# Designing a minibinder for a BLUF domain-containing protein

Target, a BLUF domain-containing protein: MLIRLTYASRATNGVSSQLIRDILDSSQRNNPAKGLTGMLCCNAEIFLQVLEGPRAAVNELYTRLADDHRHKDLTILDYAEISARRYANWSMGWAGAKQSNRELFLKYSCSDRFDPFSMHAEQIRGLLLELEDNVSAIKPPLID

Starting binder: SQAKKDYLLMLIGLLYYFIEEALDGYYSVDEVKKLLKDIAKDMGIKNFELDYDEGDSDEEILEKIRKEAEEFKKKVKAQ

Here is the predicted structure of the unmutated complex.
Amino acid sequence: MLIRLTYASRATNGVSSQLIRDILDSSQRNNPAKGLTGMLCCNAEIFLQVLEGPRAAVNELYTRLADDHRHKDLTILDYAEISARRYANWSMGWAGAKQSNRELFLKYSCSDRFDPFSMHAEQIRGLLLELEDNVSAIKPPLID
Amino acid sequence: SQAKKDYLLMLIGLLYYFIEEALDGYYSVDEVKKLLKDIAKDMGIKNFELDYDEGDSDEEILEKIRKEAEEFKKKVKAQ
């Protein structure tokens, strides 16, 4: 069973470059063996993460993430059985949510701030697709 | 390998993100310098140090970091 889980959370002590690197590095090491793919989107305070893979593997990873003290207020925004992955080539991709994206946030939500906690699944999907097309985002391969 | 190359390119993208956020005041220049140095280490560049003048403003330092990021990108793509 292939599923997609989307959740948001708040960084306990803010989002540093080291924290993002630690998450991406851990995902590159661990995700391929479990069939996990995904996308991490964040700003200085908020994580938005999409996880795709076998139901058991995604559920197991989410349970472990819920015990991670580096973030809090975890909120599942969407859980779906899917026919195809969106992020098949990415053990974990990355996209930044900048204040300069305020018109994009207004396009998909009621706010000009990055606030995934207030958004529906379809709004999140649209926002992520446009953030992924940002020229500053570089997508890593799934596995060599 | 291609996987290492693509991962390094992703980290360079993260560097561009932090340059822009530091210009907007959301992160210190020191954090961006550290990220640049860490990427250099991951690329195999030993003892990398950013070349800038004692009197450079934060904006001038960030622009020098952007230039280094472009050189890093070229070097990674050439591998």

All structures and binding effects here are computed, and only experiments could confirm them.

## The loop and the first turns of helix 1

Q: In round 1, does Y27L, in the loop after the binder's first helix, make predicted binding tighter or looser?

A: Looser. Y27 hydrogen-bonds to the backbone of target V15 and rests against target A44, whereas the leucine variant cannot be placed reliably. Leucine has neither a hydroxyl nor a ring, so either loss could matter. The starting binder remains the working design, the best so far and the base for each new mutation.

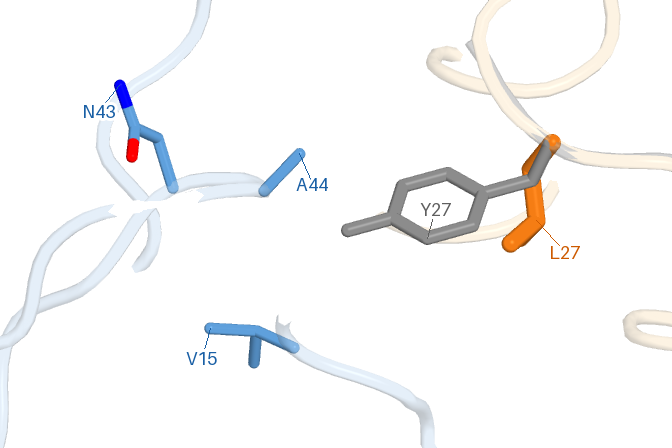
Y27L, overlaid on the earlier pose near target V15, N43 and A44, with the old side chain gray, the new one orange and target residues blue. The close-ups each come from a single predicted structure, whose polar contacts are dashed; the text follows the consensus of the predictions, so the two can differ.

Q: With Q2Y at the start of helix 1 in round 2, is modelled binding tightened or loosened?

A: Loosened, by the look of it. Q2 has no lasting contact, while tyrosine reaches target Q28. However, the binder shifts: its Y17 leaves target K98, its F18 leaves target S17, and its Y27 loses the hydrogen bond to V15. The new contact seems to cost more than it adds, so Q2 stays.

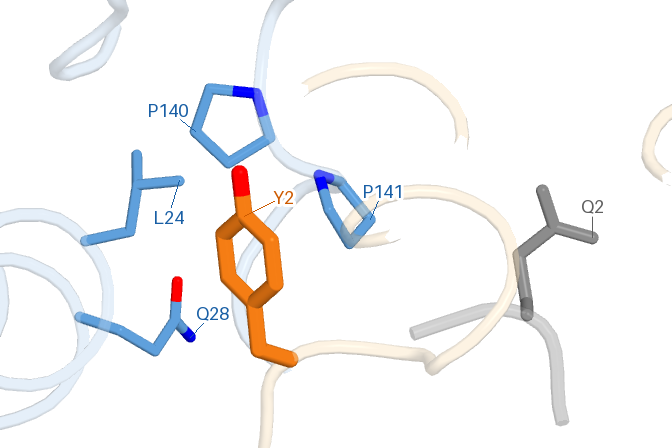
Q2Y near target L24, Q28, P140 and P141, with the old binder overlaid on the new pose.

Q: Would the binder be expected to bind better or worse after M10F, further along helix 1, in round 3?

A: Worse. M10 lies against the nonpolar target residues L24, I138 and P140, and phenylalanine leaves the pose uncertain. A flexible methionine may fit between these side chains in a way a rigid ring cannot. M10 is kept.

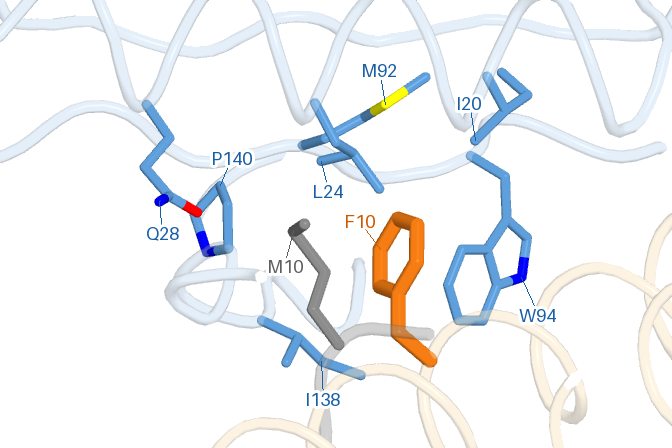
M10F among target L24, M92, W94, I138 and P140.

## The far end of helix 1

Q: In round 4, is the D24Y variant, altered at the end of helix 1, predicted to bind more tightly or more loosely than the working design?

A: More tightly. D24 makes no persistent contact, but tyrosine lies against target Q99. Binder E20 also gains a hydrogen bond to target S100, and binder E21 gains one to the Q99 backbone, although binder E31 loses its bond to the side chain of target S17. The ring plausibly settles this end of the helix against the target loop. D24Y enters the working design.

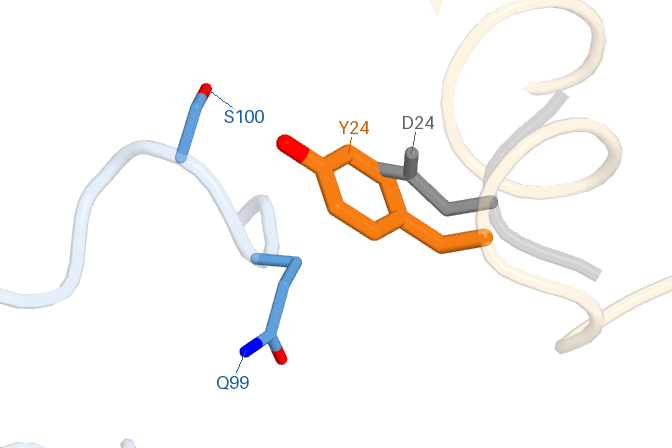
D24Y beside target Q99 and S100.

Q: With E20Q+E21T, one turn earlier in the helix, is predicted binding tightened or loosened in round 5?

A: Greatly loosened. Both glutamates lean on target K98. E20 also forms a salt bridge with it and a hydrogen bond to S100, while E21 bonds to the Q99 backbone. The variant has no dependable pose. Removing negative charge beside a lysine is a likely cause, but this round cannot separate the two mutations. Neither is kept.

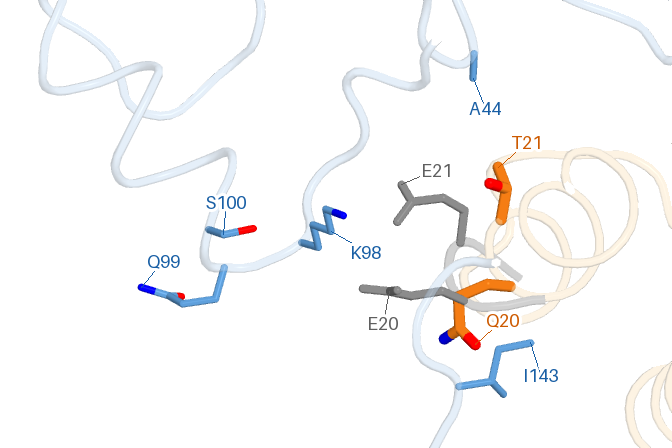
E20Q+E21T near target K98, Q99 and S100.

## The middle of helix 1 and the adjoining helix 2

Q: Would modelled binding be better or worse after M10L in helix 1, in round 6?

A: Much worse. Leucine still meets target L24 and I138, but no longer P140. Since phenylalanine also fares poorly, being hydrophobic is apparently not enough here, and the long, unbranched shape of methionine may be what fits. M10 stays.

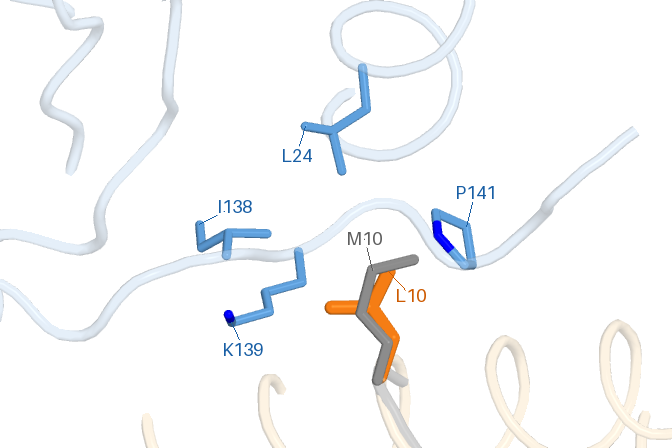
M10L near target L24, I138, K139 and P141, with the old binder overlaid on the new pose.

Q: In round 7, does F18Y in helix 1 give a tighter or a looser predicted complex?

A: A looser one. F18 covers target S16, S17 and I20, whereas tyrosine only grazes V15. The binder moves: its M10 trades target P140 for M92, its D6 leaves target P141, and its L14 leaves target R21. The site may have little tolerance for a polar addition to the ring. F18 is retained.

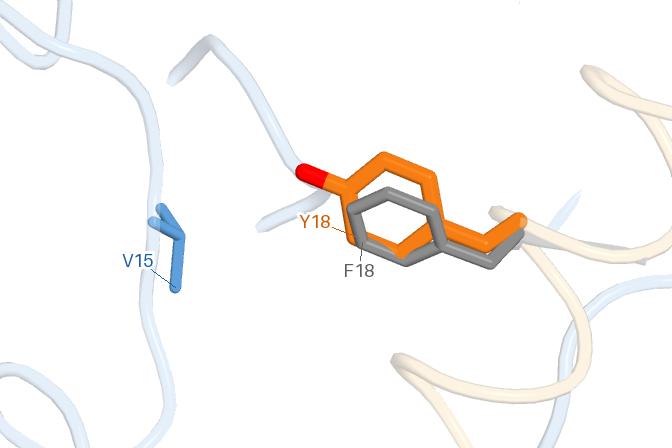
F18Y beside target V15, with the old binder overlaid on the new pose.

Q: With D38Y in helix 2, is computed binding tightened or loosened in round 8?

A: Loosened. D38 sits against target R21 and forms a salt bridge with it. Tyrosine spreads across target S17, Q18 and R21 but cannot pair charges. The pose changes too, giving helix 1 new contacts with target L24, S91 and V135 while disrupting others with I20, P140 and P141. Broader packing does not seem to repay these losses, and D38 stays.

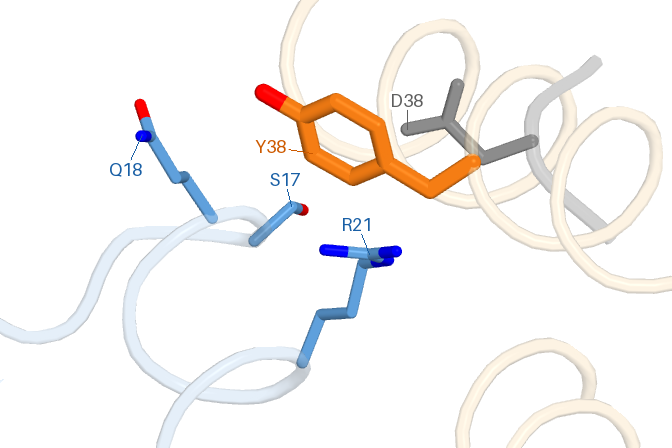
D38Y beside target S17, Q18 and R21.

Q: Should we expect better or worse binding after L35F, also in helix 2, in round 9?

A: Worse. L35 touches target S17 and R21, and phenylalanine keeps only S17. As the binder repositions, its M10 exchanges target P140 for A137, its D6 loses target P141, and its L14 loses target R21. The bulkier ring may pry the binder out of place, so leucine is kept.

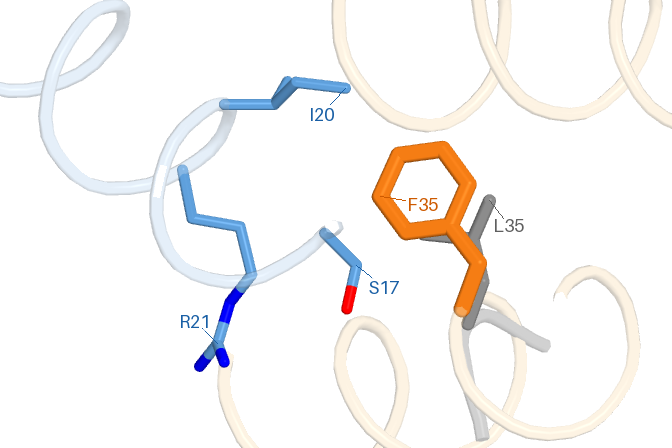
L35F near target S17, I20 and R21.

## Helix 1, from the far end inward

Q: In round 10, is the variant with E21T alone predicted to bind more tightly or more loosely than the working design?

A: Far more loosely. E21 lies along target K98 and hydrogen-bonds to the Q99 backbone, and threonine gives no trustworthy pose. It is short, uncharged and less suited to a helix. This mutation could account for round 5 by itself, leaving the effect of E20Q unknown. E21 stays.

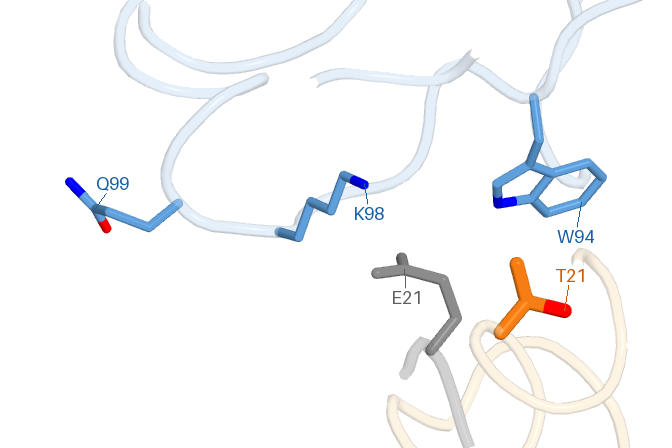
E21T near target W94, K98 and Q99.

Q: With Y24W at the end of helix 1 in round 11, is modelled binding tightened or loosened?

A: Sharply loosened. Y24 rests on target Q99, but with tryptophan the binder's position becomes unclear. Tyrosine outdoes both aspartate and tryptophan, which suggests that the site suits a ring of limited size. Y24 is retained.

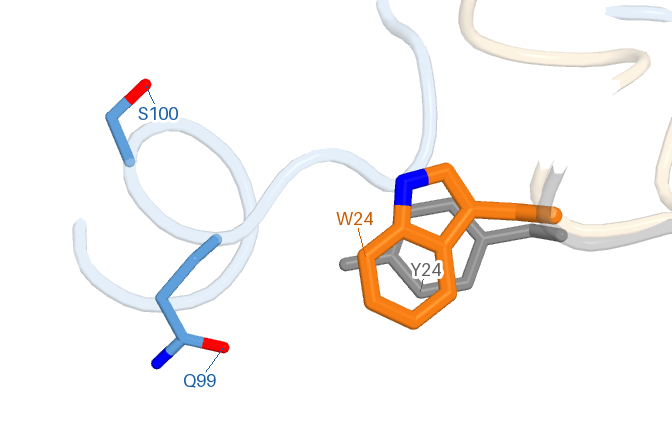
Y24W beside target Q99 and S100.

Q: Would predicted binding be better or worse after E21R in round 12?

A: Far worse. No reliable pose emerges. Arginine is long, but it brings positive charge next to target K98 and cannot accept a hydrogen bond from the Q99 backbone as glutamate can. Together with E21T, this suggests a need for both reach and negative charge. E21 is kept.

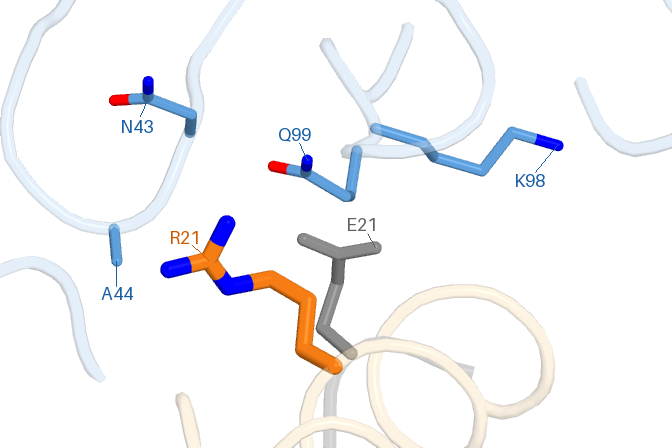
E21R, overlaid on the earlier pose near target N43, A44, K98 and Q99.

Q: In round 13, does G13A+E20D, both in helix 1, make predicted binding tighter or looser?

A: Neither; it comes out about the same. Alanine, like glycine, only brushes target W94 and I138. Aspartate keeps the packing and salt bridge with target K98 but loses the hydrogen bond to S100. That bond may be dispensable, though the two mutations could also offset each other. The working design is unchanged.

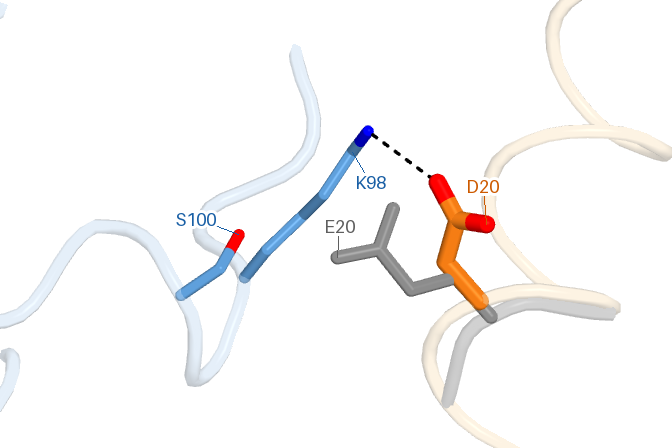
E20D beside target K98 and S100.

## The central face of helix 1

Q: With L14I in the middle of helix 1, is computed binding tightened or loosened in round 14?

A: Tightened, by the look of it. L14 meets target I20, R21 and W94, while isoleucine keeps only W94, and binder L35 also loses touch with R21. The contacts do not explain the gain, though the different branching might fit the tryptophan better. L14I joins the working design.

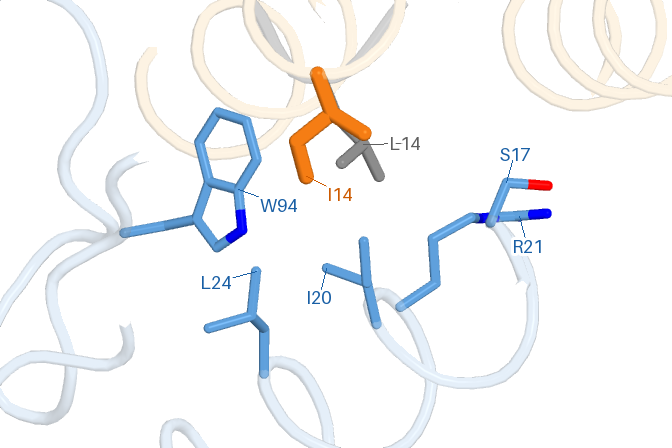
L14I among target S17, I20, R21, L24 and W94.

Q: Would the binder be expected to bind better or worse after G13L+G55D, in helix 1 and a later loop, in round 15?

A: Better. G13 scarcely reaches target W94, whereas leucine nestles against target N134, V135 and I138. Binder M10 gains target W90, and binder E31 loses target S16. Position 55 has no consistent target contact before or after. Leucine plausibly fills space that glycine and alanine leave open, but neither mutation is tested alone, so the credit is unresolved. Both are carried forward.

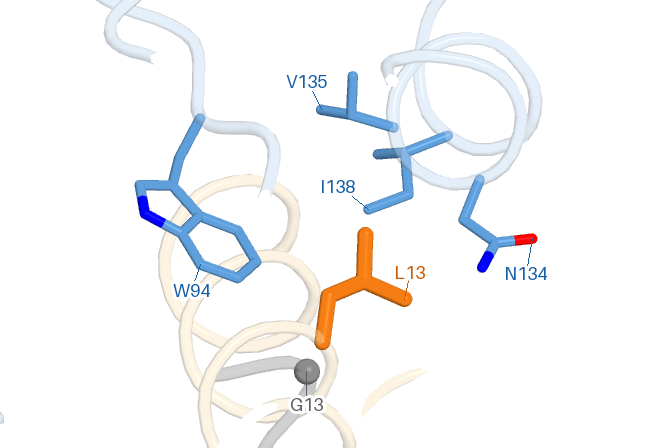
G13L near target W94, N134, V135 and I138.

Q: In round 16, is the Y17S variant, altered in helix 1, predicted to bind more tightly or more loosely?

A: Much more loosely. Y17 spans target W94, G96 and K98, and serine reaches only W94. The binder slips: its Y7 loses target Q28 and a hydrogen bond to D25, its M10 swaps target W90 for S91, and its Y7 and L11 move onto target L24. The broad ring probably holds the helix in register. Y17 stays.

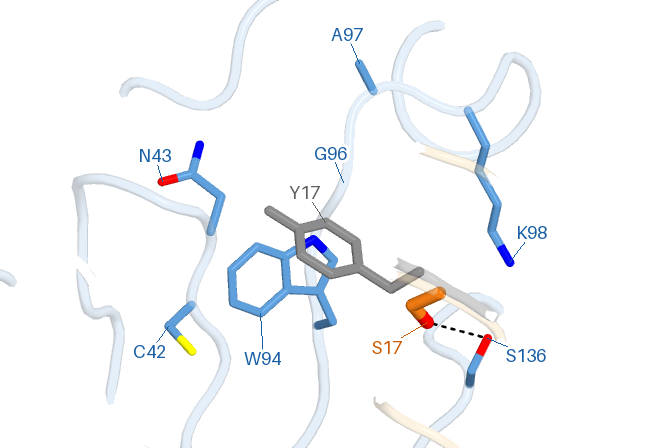
Y17S near target W94, G96, A97 and K98.

Q: With L9A in helix 1, is modelled binding tightened or loosened in round 17?

A: Greatly loosened. L9 leans on target I138, and the alanine variant finds no convincing pose. A methyl group is probably too short to maintain that hydrophobic contact. L9 is kept.

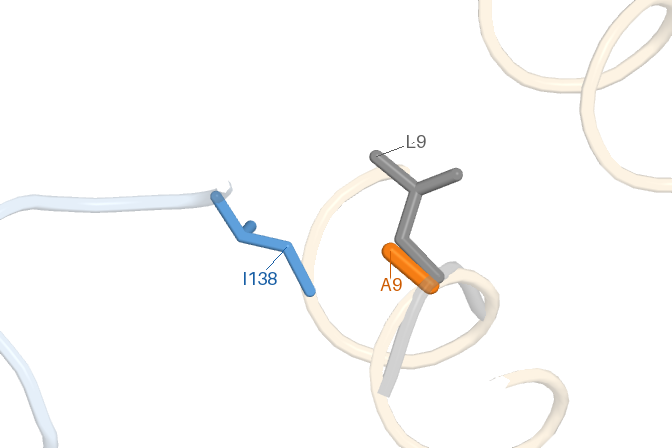
L9A, overlaid on the earlier pose beside target I138.

Q: Would predicted binding be better or worse after F18D in helix 1, in round 18?

A: Much worse. F18 shields target S16, S17 and I20, and with aspartate the placement is uncertain. Burying a charge against I20 would likely be costly. As with F18Y, the result points to a preference for a nonpolar side chain. F18 is retained.

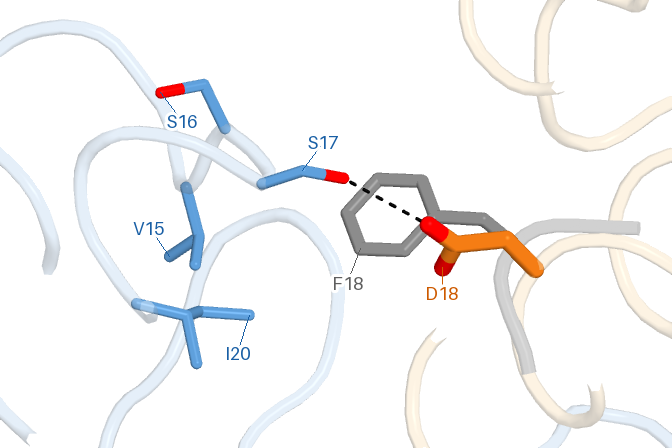
F18D near target V15, S16, S17 and I20.

## The interface as a whole

The best design carries G13L+L14I+D24Y+G55D. It is predicted to bind far better than the starting binder, with a confidently modelled interface.

Final binder: SQAKKDYLLMLILILYYFIEEALYGYYSVDEVKKLLKDIAKDMGIKNFELDYDEDDSDEEILEKIRKEAEEFKKKVKAQ

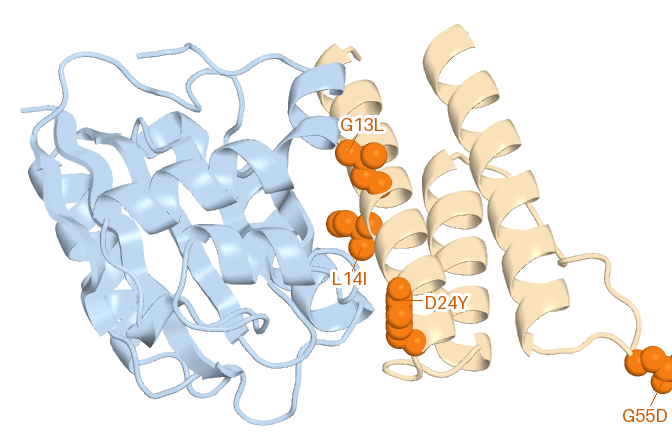
The whole final complex, with the target pale blue, the binder pale orange and the side chains that differ from the start as orange spheres.

The predictions favor a closely fitted hydrophobic face on binder helix 1. L9 meets target I138, L13 meets target N134, V135 and I138, and I14 meets target W94. Flexible M10 now lies among target L24, W90, G93 and W94. Position 17 suits a broad ring across target W94, G96 and K98, and position 18 a nonpolar ring over target S16, S17 and I20.

Around that face, they favor acids opposite the target's positive charges: binder E21 and an acid at position 20 beside K98, and binder D38 against R21. Binder D42 and D6, never varied, pair with target R21 and K139 respectively. Tyrosine is preferred at binder position 24, against target Q99, and at 27, by target V15 and A44, while leucine suits position 35 beside target S17.

The predictions argue against shrinking binder L9 or Y17, replacing M10 with a branched or aromatic residue, making F18 polar, or removing the charge of E21 or D38. Extra bulk also needs care, since Q2Y, Y24W, L35F and D38Y all disturb the modelled pose and weaken predicted binding.